User: The target is Endonuclease V from Sauria.

Target sequence: MARRETEPPEQETLRRWEREQAQLKANVIEEDTEEWQKDSTFAGLERVGGVDLSYVKGNDTVACASLVVLSYPELEVLYEDCQMVTVSAPYLAGYLAFREVPFLVEAAQRLQEREPGLRPQVLLVDGNGVLHHRGFGVACHLGVLTDLPCIGVAKNLLQVDGLAKDEQHKGQIRDLQMGGDVFPLRGTSGRVLGMALRSYNKSTKPIYVSVGHRTCLESAVRLVQSCCRYRIPEPIRQADIRSREYIRTHLSSPLGGTSPGPGRKEEAEPKHYFGPRKTLPSPSVNLGLPPPMESELQEVSTGQRDSPSTPGTQGTS

Starting minibinder: MSKIKIRDGILTFEGPPFELNGRKLSLRILIIERPRFIPIFINIYDPARNRVTKSKMLIFLKKE

This is the structural model for those sequences.
């Protein structure tokens, strides 16, 4: 219950989450912590994870949380966990991860109990890491709470700290000639907050890579590029496909569709408090618009959403 | 000097500094109570850089 009937409960929640976010942010490690990250070929990397949280279209309290683990470098799915969840925490701009991360932490815990040998060595997350208004996007949040290396991959530029979709930015995109080409995303202090990456030769629209946890930016970009069969890295792409398929086959949605959920305040002004949770479509595939009939395929939503995947450490072992 | 702070379900402890390989470090423990679970961070903290250099996390799931 709120402290007083005259104070909105959302204000008290916002203050608490702001304090918690600041504490969690201090735990972010922006360096490679695993030997495989330091190897030029990623020797020792065998398992890459991806997560997603897709809402049932028309119902922003019911979603499918998914966690997939893919083999590396083959990028074949080794593990899949899809679970319907009820998302009851309020949406507060800039704090979207608080709403979604708990379910992904629990998915990681289930993996640890069911298939500990398939624990991913790194998570790729649809959303930003340190490229964020408070330097703590969903990939940071999930990374610290799963205690795993974690990389944010956003489909659109988050316009913070002087970054904007202006003519300079558009020019830098045009200078990306082939898959693998990058340019840095510099904040006002000159710090590199992330990297724009042309991940796929047939797509001129880049993805935006930022550190989440236990990785440096250079290693993160190399890994993300190696995971891209299409514009969106395969772990993220597969998580989204499977959560959407789960909803389509297990629920009586009249439209058979999904949505990214409540995400975005339509403010002309700068402070976009949450990163990647926009009304973005699913990855290279559909968000929202259902196929005409029995078809499961459609170009609805853009790619991955801000899917929190919290570090899945065992409770007290 | 050790320091303990408790505020809104967040507990922090910072132990006295010690030296390792020429760096002044400290132990820092952070416990955050959340609705569905309680993460506990056991960190080696570098105050000169304001950074955690090593971390171990334990998580306690809450039963419903």
């Amino acid at each position: 219950m709120a402290r007083r009937e005259t104070e909105p409960p959302e204000q008290e929640t916002l203050r608490r989450w702001e304090r918690e976010q600041a504490q969690l942010k201090a735990n972010v490690i922006e360096e490679d912590t695993e030997e495989w990250q330091k190897d030029s070929t990623f020797a020792g990397l065998e398992r890459v994870g991806g997560v997603d949280l897709s809402y049932v279209k028309g119902n922003d309290t019911v979603a499918c949380a998914s966690l997939v683990v893919l083999s590396y470098p083959e990028l074949e799915v080794l593990y899949e966990d899809c679970q319907m969840v009820t998302v009851s925490a309020p949406y507060l701009a800039g704090y979207l991860a608080f709403r979604e991360v708990p379910f992904l932490v629990e998915a990681a815990q289930r993996l640890q109990e069911r298939e500990p040998g398939l624990r991913p060595q790194v998570l790729l997350v649809d959303g930003n890491g340190v490229l964020h208004h408070r330097g703590f996007g969903v990939a940071c949040h999930l990374g610290v709470l799963t205690d795993l290396p974690c990389i944010g991959v956003a489909k659109n530029l988050l316009q913070v700290d002087g970054l904007a979709k202006d003519e300079q930015h558009k020019g830098q995109i045009r200078d990306l000639q082939m898959g693998g080409d990058v340019f840095p995303l510099r904040g006002t202090s000159g710090r590199v907050l992330g990297m724009a990456l042309r991940s796929y030769n047939k797509s001129t629209k880049p993805i935006y890579v930022s550190v989440g946890h236990r990785t440096c930016l250079e290693s993160a970009v190399r890994l993300v590029q190696s995971c891209c069969r299409y514009r969106i890295p395969e772990p993220i792409r597969q998580a989204d496909i499977r959560s959407r398929e789960y909803i389509r086959t297990h629920l009586s949605s009249p439209l058979g569709g999904t949505s990214p959920g409540p995400g975005r305040k339509e403010e002309a002004e700068p402070k976009h408090y949450f990163g990647p949770r926009k009304t973005l479509p699913s990855p290279s595939v559909n968000l929202g618009l259902p196929p005409p009939m029995e078809s499961e395929l459609q170009e609805v939503s853009t790619g991955q959403r801000d899917s929190p995947s919290t570090p899945g450490t065992q409770g007290t072992s | 000097m050790s320091k303990i702070k408790i505020r809104d379900g967040i507990l922090t402890f910072e132990g006295p500094p010690f030296e390792l390989n020429g760096r002044k470090l400290s132990l820092r423990i952070l416990i955050i109570e959340r609705p569905r679970f309680i993460p506990i961070f056991i960190n080696i903290y570098d105050p000169a850089r304001n950074r955690v250099t090593k971390s171990k996390m334990l998580i306690f799931l809450k039963k419903e």

Model: Every structure and effect here is a computed prediction, with no lab measurement behind it.

User: The first round is I10T, in binder strand 2, where Ile10 rests against the target's Arg19 and Glu20. Is predicted binding up, down or flat?

Model: Down, by a lot. The variant cannot be placed reliably, so its contacts are unknown. Threonine is smaller and more polar, and probably covers the carbon stems of those charged side chains less well.

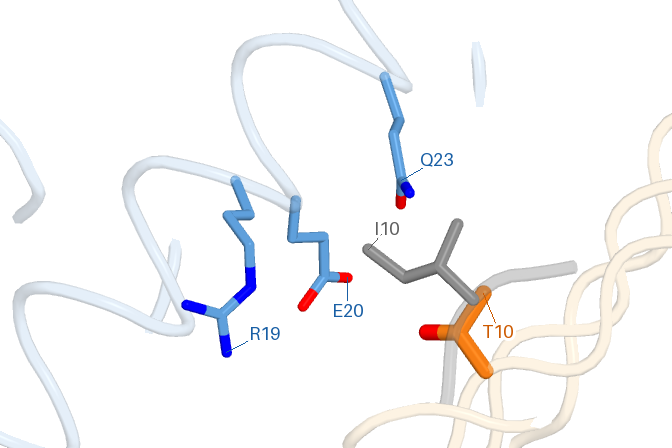
I10T beside target Arg19, Glu20 and Gln23, with the old side chain gray, the new one orange and target residues blue. Each close-up shows one of several predicted models, with close polar atoms joined by dashes; the text counts only contacts that most of the models share.

User: Binder Phe41, in strand 5, lies against target Leu24, Asn27, Val144 and Leu145. How does F41Q look?

Model: Poor; predicted binding deteriorates sharply, and no dependable arrangement emerges. A polar amide likely cannot replace an aromatic ring on this mostly hydrophobic patch.

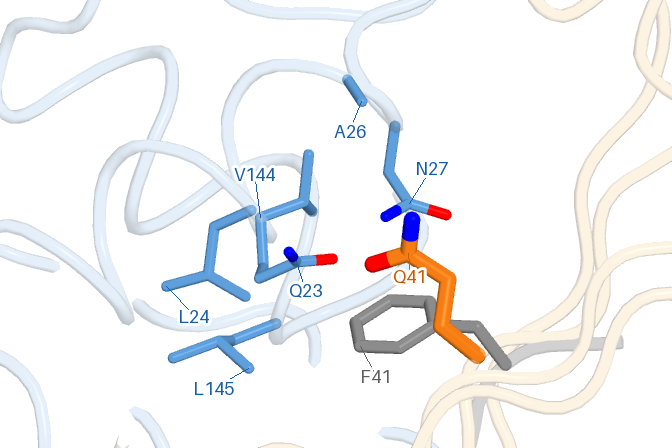
F41Q overlaid on the earlier pose, near target Leu24, Asn27, Val144 and Leu145.

User: Binder Ile59, in strand 6, only grazes target Val105, Gln109 and Leu145. If the baseline acquires I59S, which way does modelled binding move?

Model: Steeply downward, most likely, with the binder's position uncertain. Such light contacts hardly explain that; isoleucine may help support the strand itself.

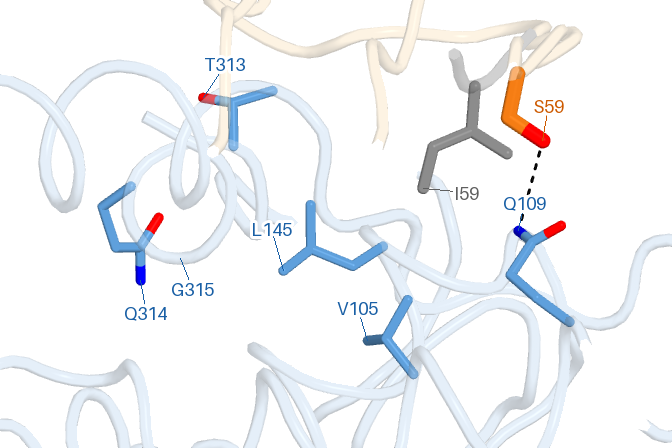
I59S with target Val105, Gln109 and Leu145.

User: In the same strand, binder Met57 contacts target Leu145, Thr146 and Asp147. Is M57F tolerated without loss of predicted affinity?

Model: No, predicted affinity falls, and the new contacts are unresolved. A rigid ring may fit poorly where a flexible chain follows the end of a target helix.

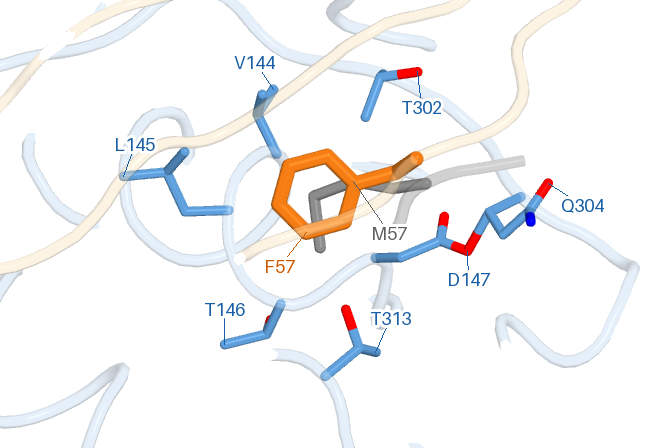
M57F with target Leu145, Thr146 and Asp147.

User: Arg36, in a binder loop, leans on target Glu106 and forms a salt bridge with it. Is R36N expected to bind better or worse than the baseline?

Model: Worse, with no trustworthy placement. Asparagine is short and neutral, so it presumably gives up both the reach and the charge pairing.

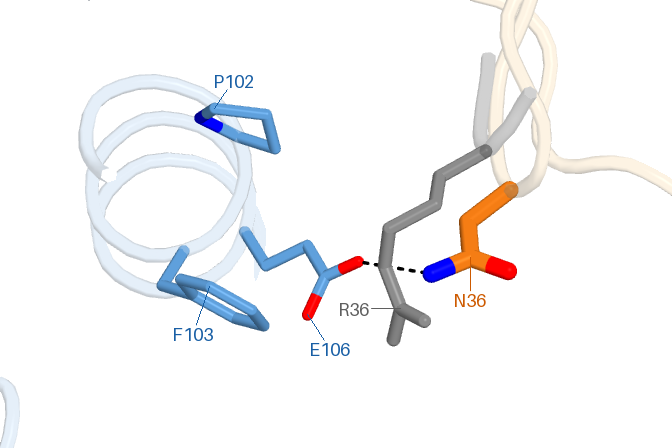
R36N with target Pro102, Phe103 and Glu106.

User: Binder Thr12, in strand 2, just brushes target Gln23. Up, down or flat after T12I?

Model: Predicted binding is up, and T12I joins the baseline. Ile12 still only brushes that glutamine, so the contacts don't explain the gain.

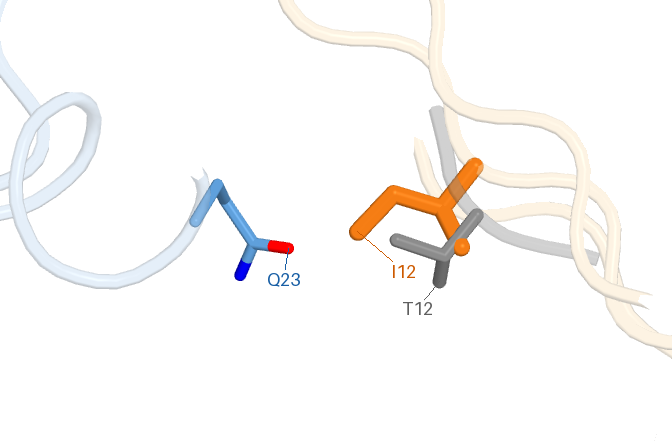
T12I with target Gln23.

User: Binder Asn43, in strand 5, hydrogen-bonds to target Asn27. How does N43T look?

Model: Very poor; computed binding drops steeply. Thr43 scarcely reaches target Asn27, and a backbone hydrogen bond between binder Val52 and target Ala26 disappears too. The longer amide probably anchors this edge of the interface.

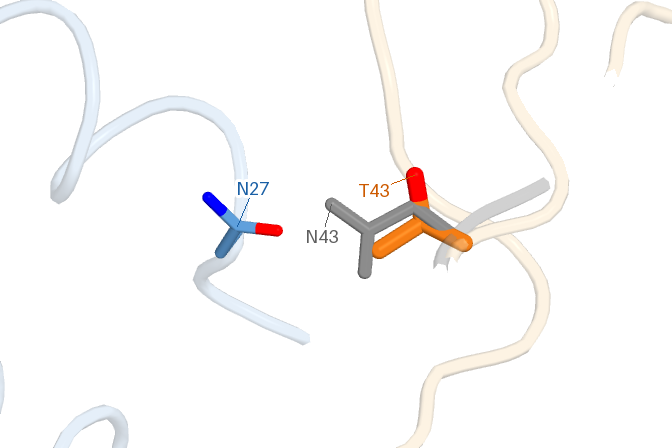
N43T with target Asn27.

User: Back to binder Ile10, lying on target Arg19 and Glu20. Supposing the baseline takes I10R, where does predicted binding go?

Model: Far downward, and the complex is left uncertain. Arginine could in principle pair with target Glu20, but it brings a like charge near Arg19 and probably sacrifices compact nonpolar packing.

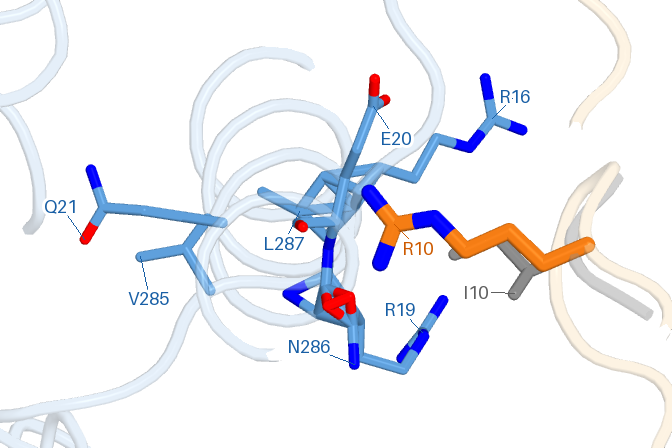
I10R overlaid on the earlier pose, near target Arg16, Arg19 and Glu20.

User: Binder Phe41 now touches target Leu24, Asn27 and Val144. Is F41T tolerated?

Model: No, much predicted affinity is lost, and no reliable contacts can be read. As with glutamine, the likely cause is removing a broad hydrophobic face.

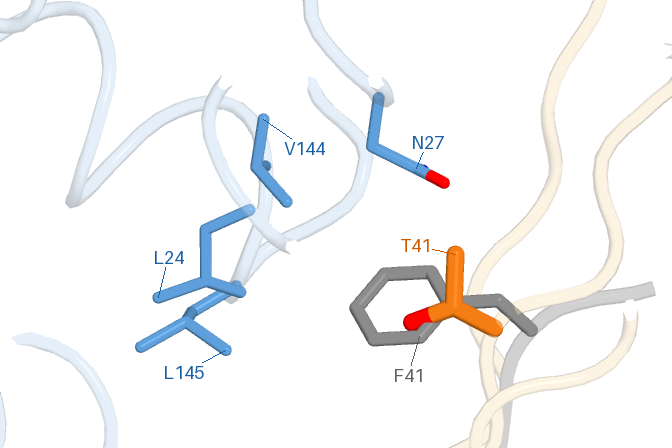
F41T overlaid on the earlier pose, near target Leu24, Asn27, Val144 and Leu145.

User: Binder Leu61, in strand 6, sits against target Gln109. Would L61T bind better or worse in the prediction?

Model: Far worse than the baseline. Thr61 only skims target Gln109, and binder Ile59 stops packing there too, although the backbone of binder Glu33 gains a hydrogen bond to target Arg16. The shorter side chain seems to loosen this end of the strand.

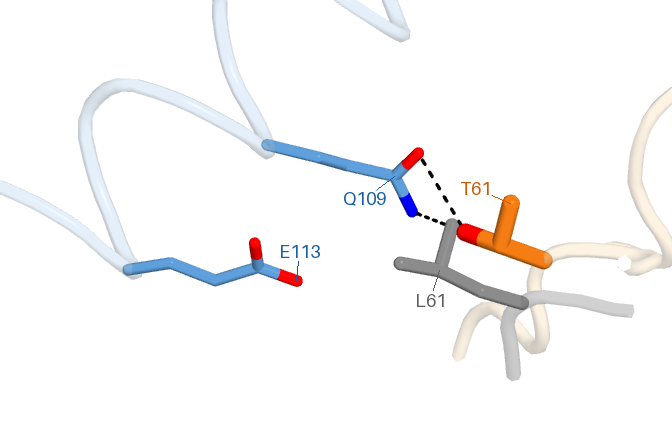
L61T with target Gln109 and Glu113.

User: Binder Ile32, in strand 4, nestles against target Glu20 and Leu24. After I32A, is modelled binding up, down or flat?

Model: Down heavily, with no convincing fit. Alanine's lone methyl group probably leaves a gap against the target helix.

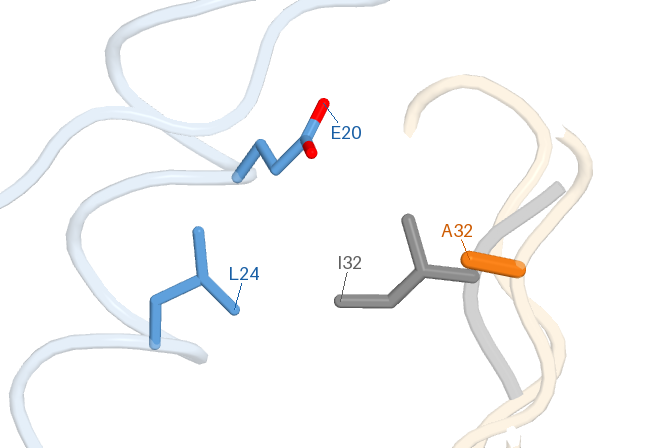
I32A overlaid on the earlier pose, near target Glu20 and Leu24.

User: Also in strand 4, binder Leu30 presses on target Gln23. How does the substitution L30I look?

Model: Poor; expected binding deteriorates greatly, and the placement is unclear. The two side chains are equal in size, so shape is the likely issue: isoleucine branches closer to the backbone.

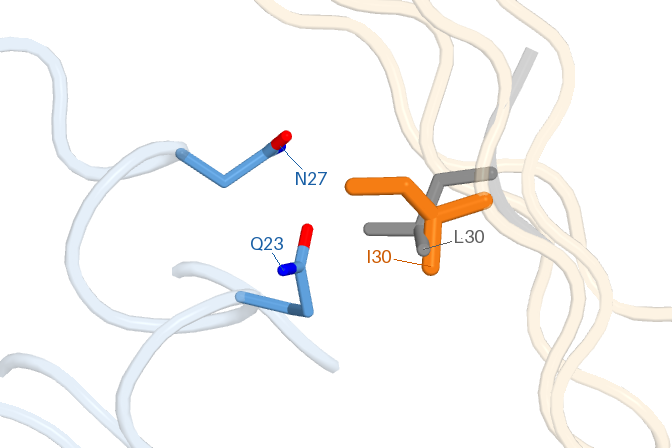
L30I overlaid on the earlier pose, near target Gln23 and Asn27.

User: Suppose I10K replaces binder Ile10 against target Arg19 and Glu20. Which direction does computed binding take?

Model: Strongly downward, without a dependable structure for the complex. Threonine, arginine and lysine all fare badly, which suggests this position needs hydrophobic packing despite its charged neighbours.

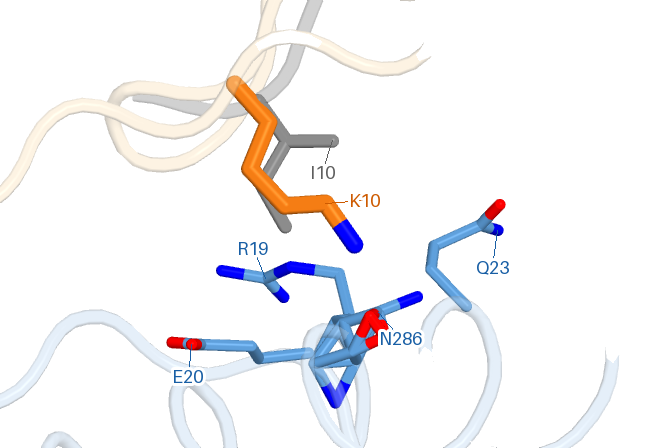
I10K overlaid on the earlier pose, near target Arg19, Glu20 and Gln23.

User: Arg34, in a binder loop, makes a salt bridge to target Glu20. Is R34Y tolerated?

Model: Yes, and predicted affinity even improves, so R34Y joins T12I in the baseline. Tyr34 hydrogen-bonds to target Glu20 and lies against Glu20, Pro102 and Leu145. Target Arg16 gains packing from binder Ile10 and hydrogen bonds to the backbones of binder Asp8 and Glu33. Meanwhile, binder Ile32 stops packing against target Glu20, as does binder Phe41 against target Asn27. Tyrosine probably suits this spot because its hydroxyl keeps a polar link while its ring covers nonpolar surface.

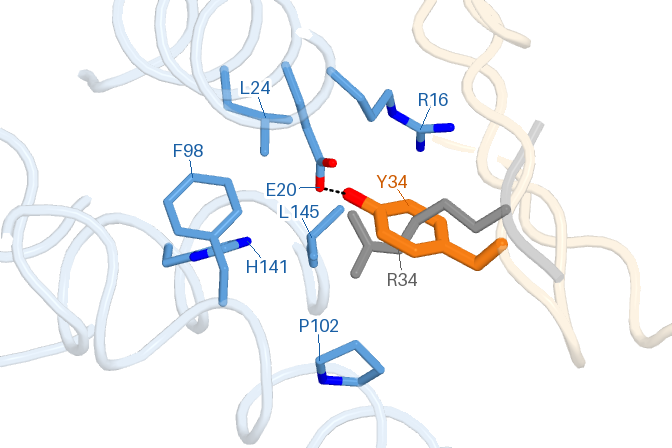
R34Y with target Arg16, Glu20, Pro102 and Leu145.

User: Binder Met57 still rests on target Leu145, Thr146 and Asp147. Is M57R predicted to bind better or worse than the baseline?

Model: Better, and it is carried forward. Arg57 hydrogen-bonds to target Gln109 and the backbone of Leu145, and meets target Asp147 through packing and a backbone hydrogen bond. The backbone of binder Ser55 now bonds to target Arg214, and binder Phe60 settles onto target Val105 and Gln109. Binder Ile59 and Leu61 give up their packing on that glutamine, and binder Phe41 its packing on target Leu24. Unlike phenylalanine, arginine stays flexible and adds hydrogen-bond donors, which may let the strand reseat.

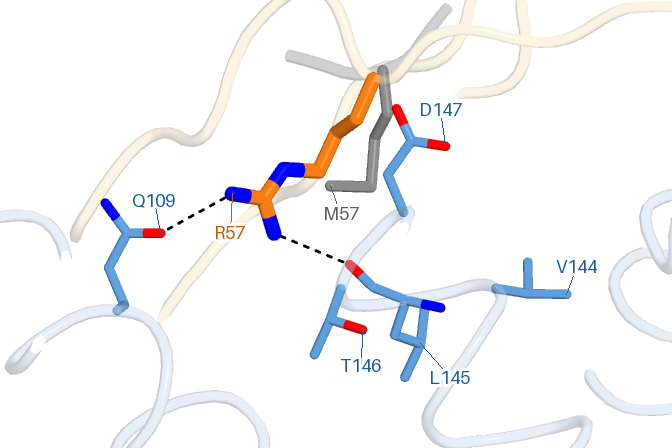
M57R with target Gln109, Leu145, Thr146 and Asp147.

User: Which design comes out best overall?

Model: The one carrying T12I, R34Y and M57R. Its predicted binding is far better than the starting design's, and its interface is modelled with confidence.

Final sequence: MSKIKIRDGILIFEGPPFELNGRKLSLRILIIEYPRFIPIFINIYDPARNRVTKSKRLIFLKKE

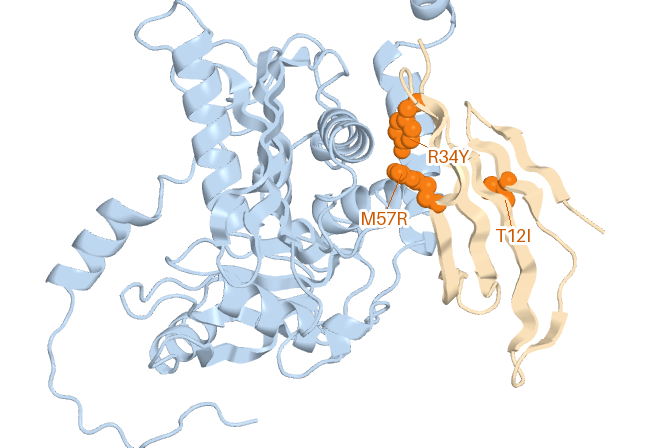
The whole final complex, with the target pale blue, the binder pale orange and the substituted side chains as orange spheres.

User: What does this target want from a binder?

Model: The predictions favor hydrophobic side chains along the target helix that runs through Arg16 and Leu24, supplied by binder Ile10, Ile12, Leu30 and Ile32. Aromatic rings cover the neighbouring helices: binder Phe41 on target Val144 and Leu145, and binder Phe37 and Phe60 around target Val105. Binder Tyr34 spans the two regions with a ring and a polar tip. Binder Phe37 and Phe60 are never varied, so their roles rest on contacts alone.

Around that core, the predictions favor polar side chains long enough to reach a partner: binder Arg36 for target Glu106, binder Asn43 for target Asn27, and binder Arg57 for target Gln109 and the Leu145 backbone.

They disfavor polar or positive residues at binder position 10, polar replacements for the ring at 41, shorter side chains at 32, 36 and 43, isoleucine at 30 and phenylalanine at 57. Small polar residues at 59 and 61 also do badly, at least before M57R changes that strand's contacts, so even a lightly touching position is not necessarily free to change.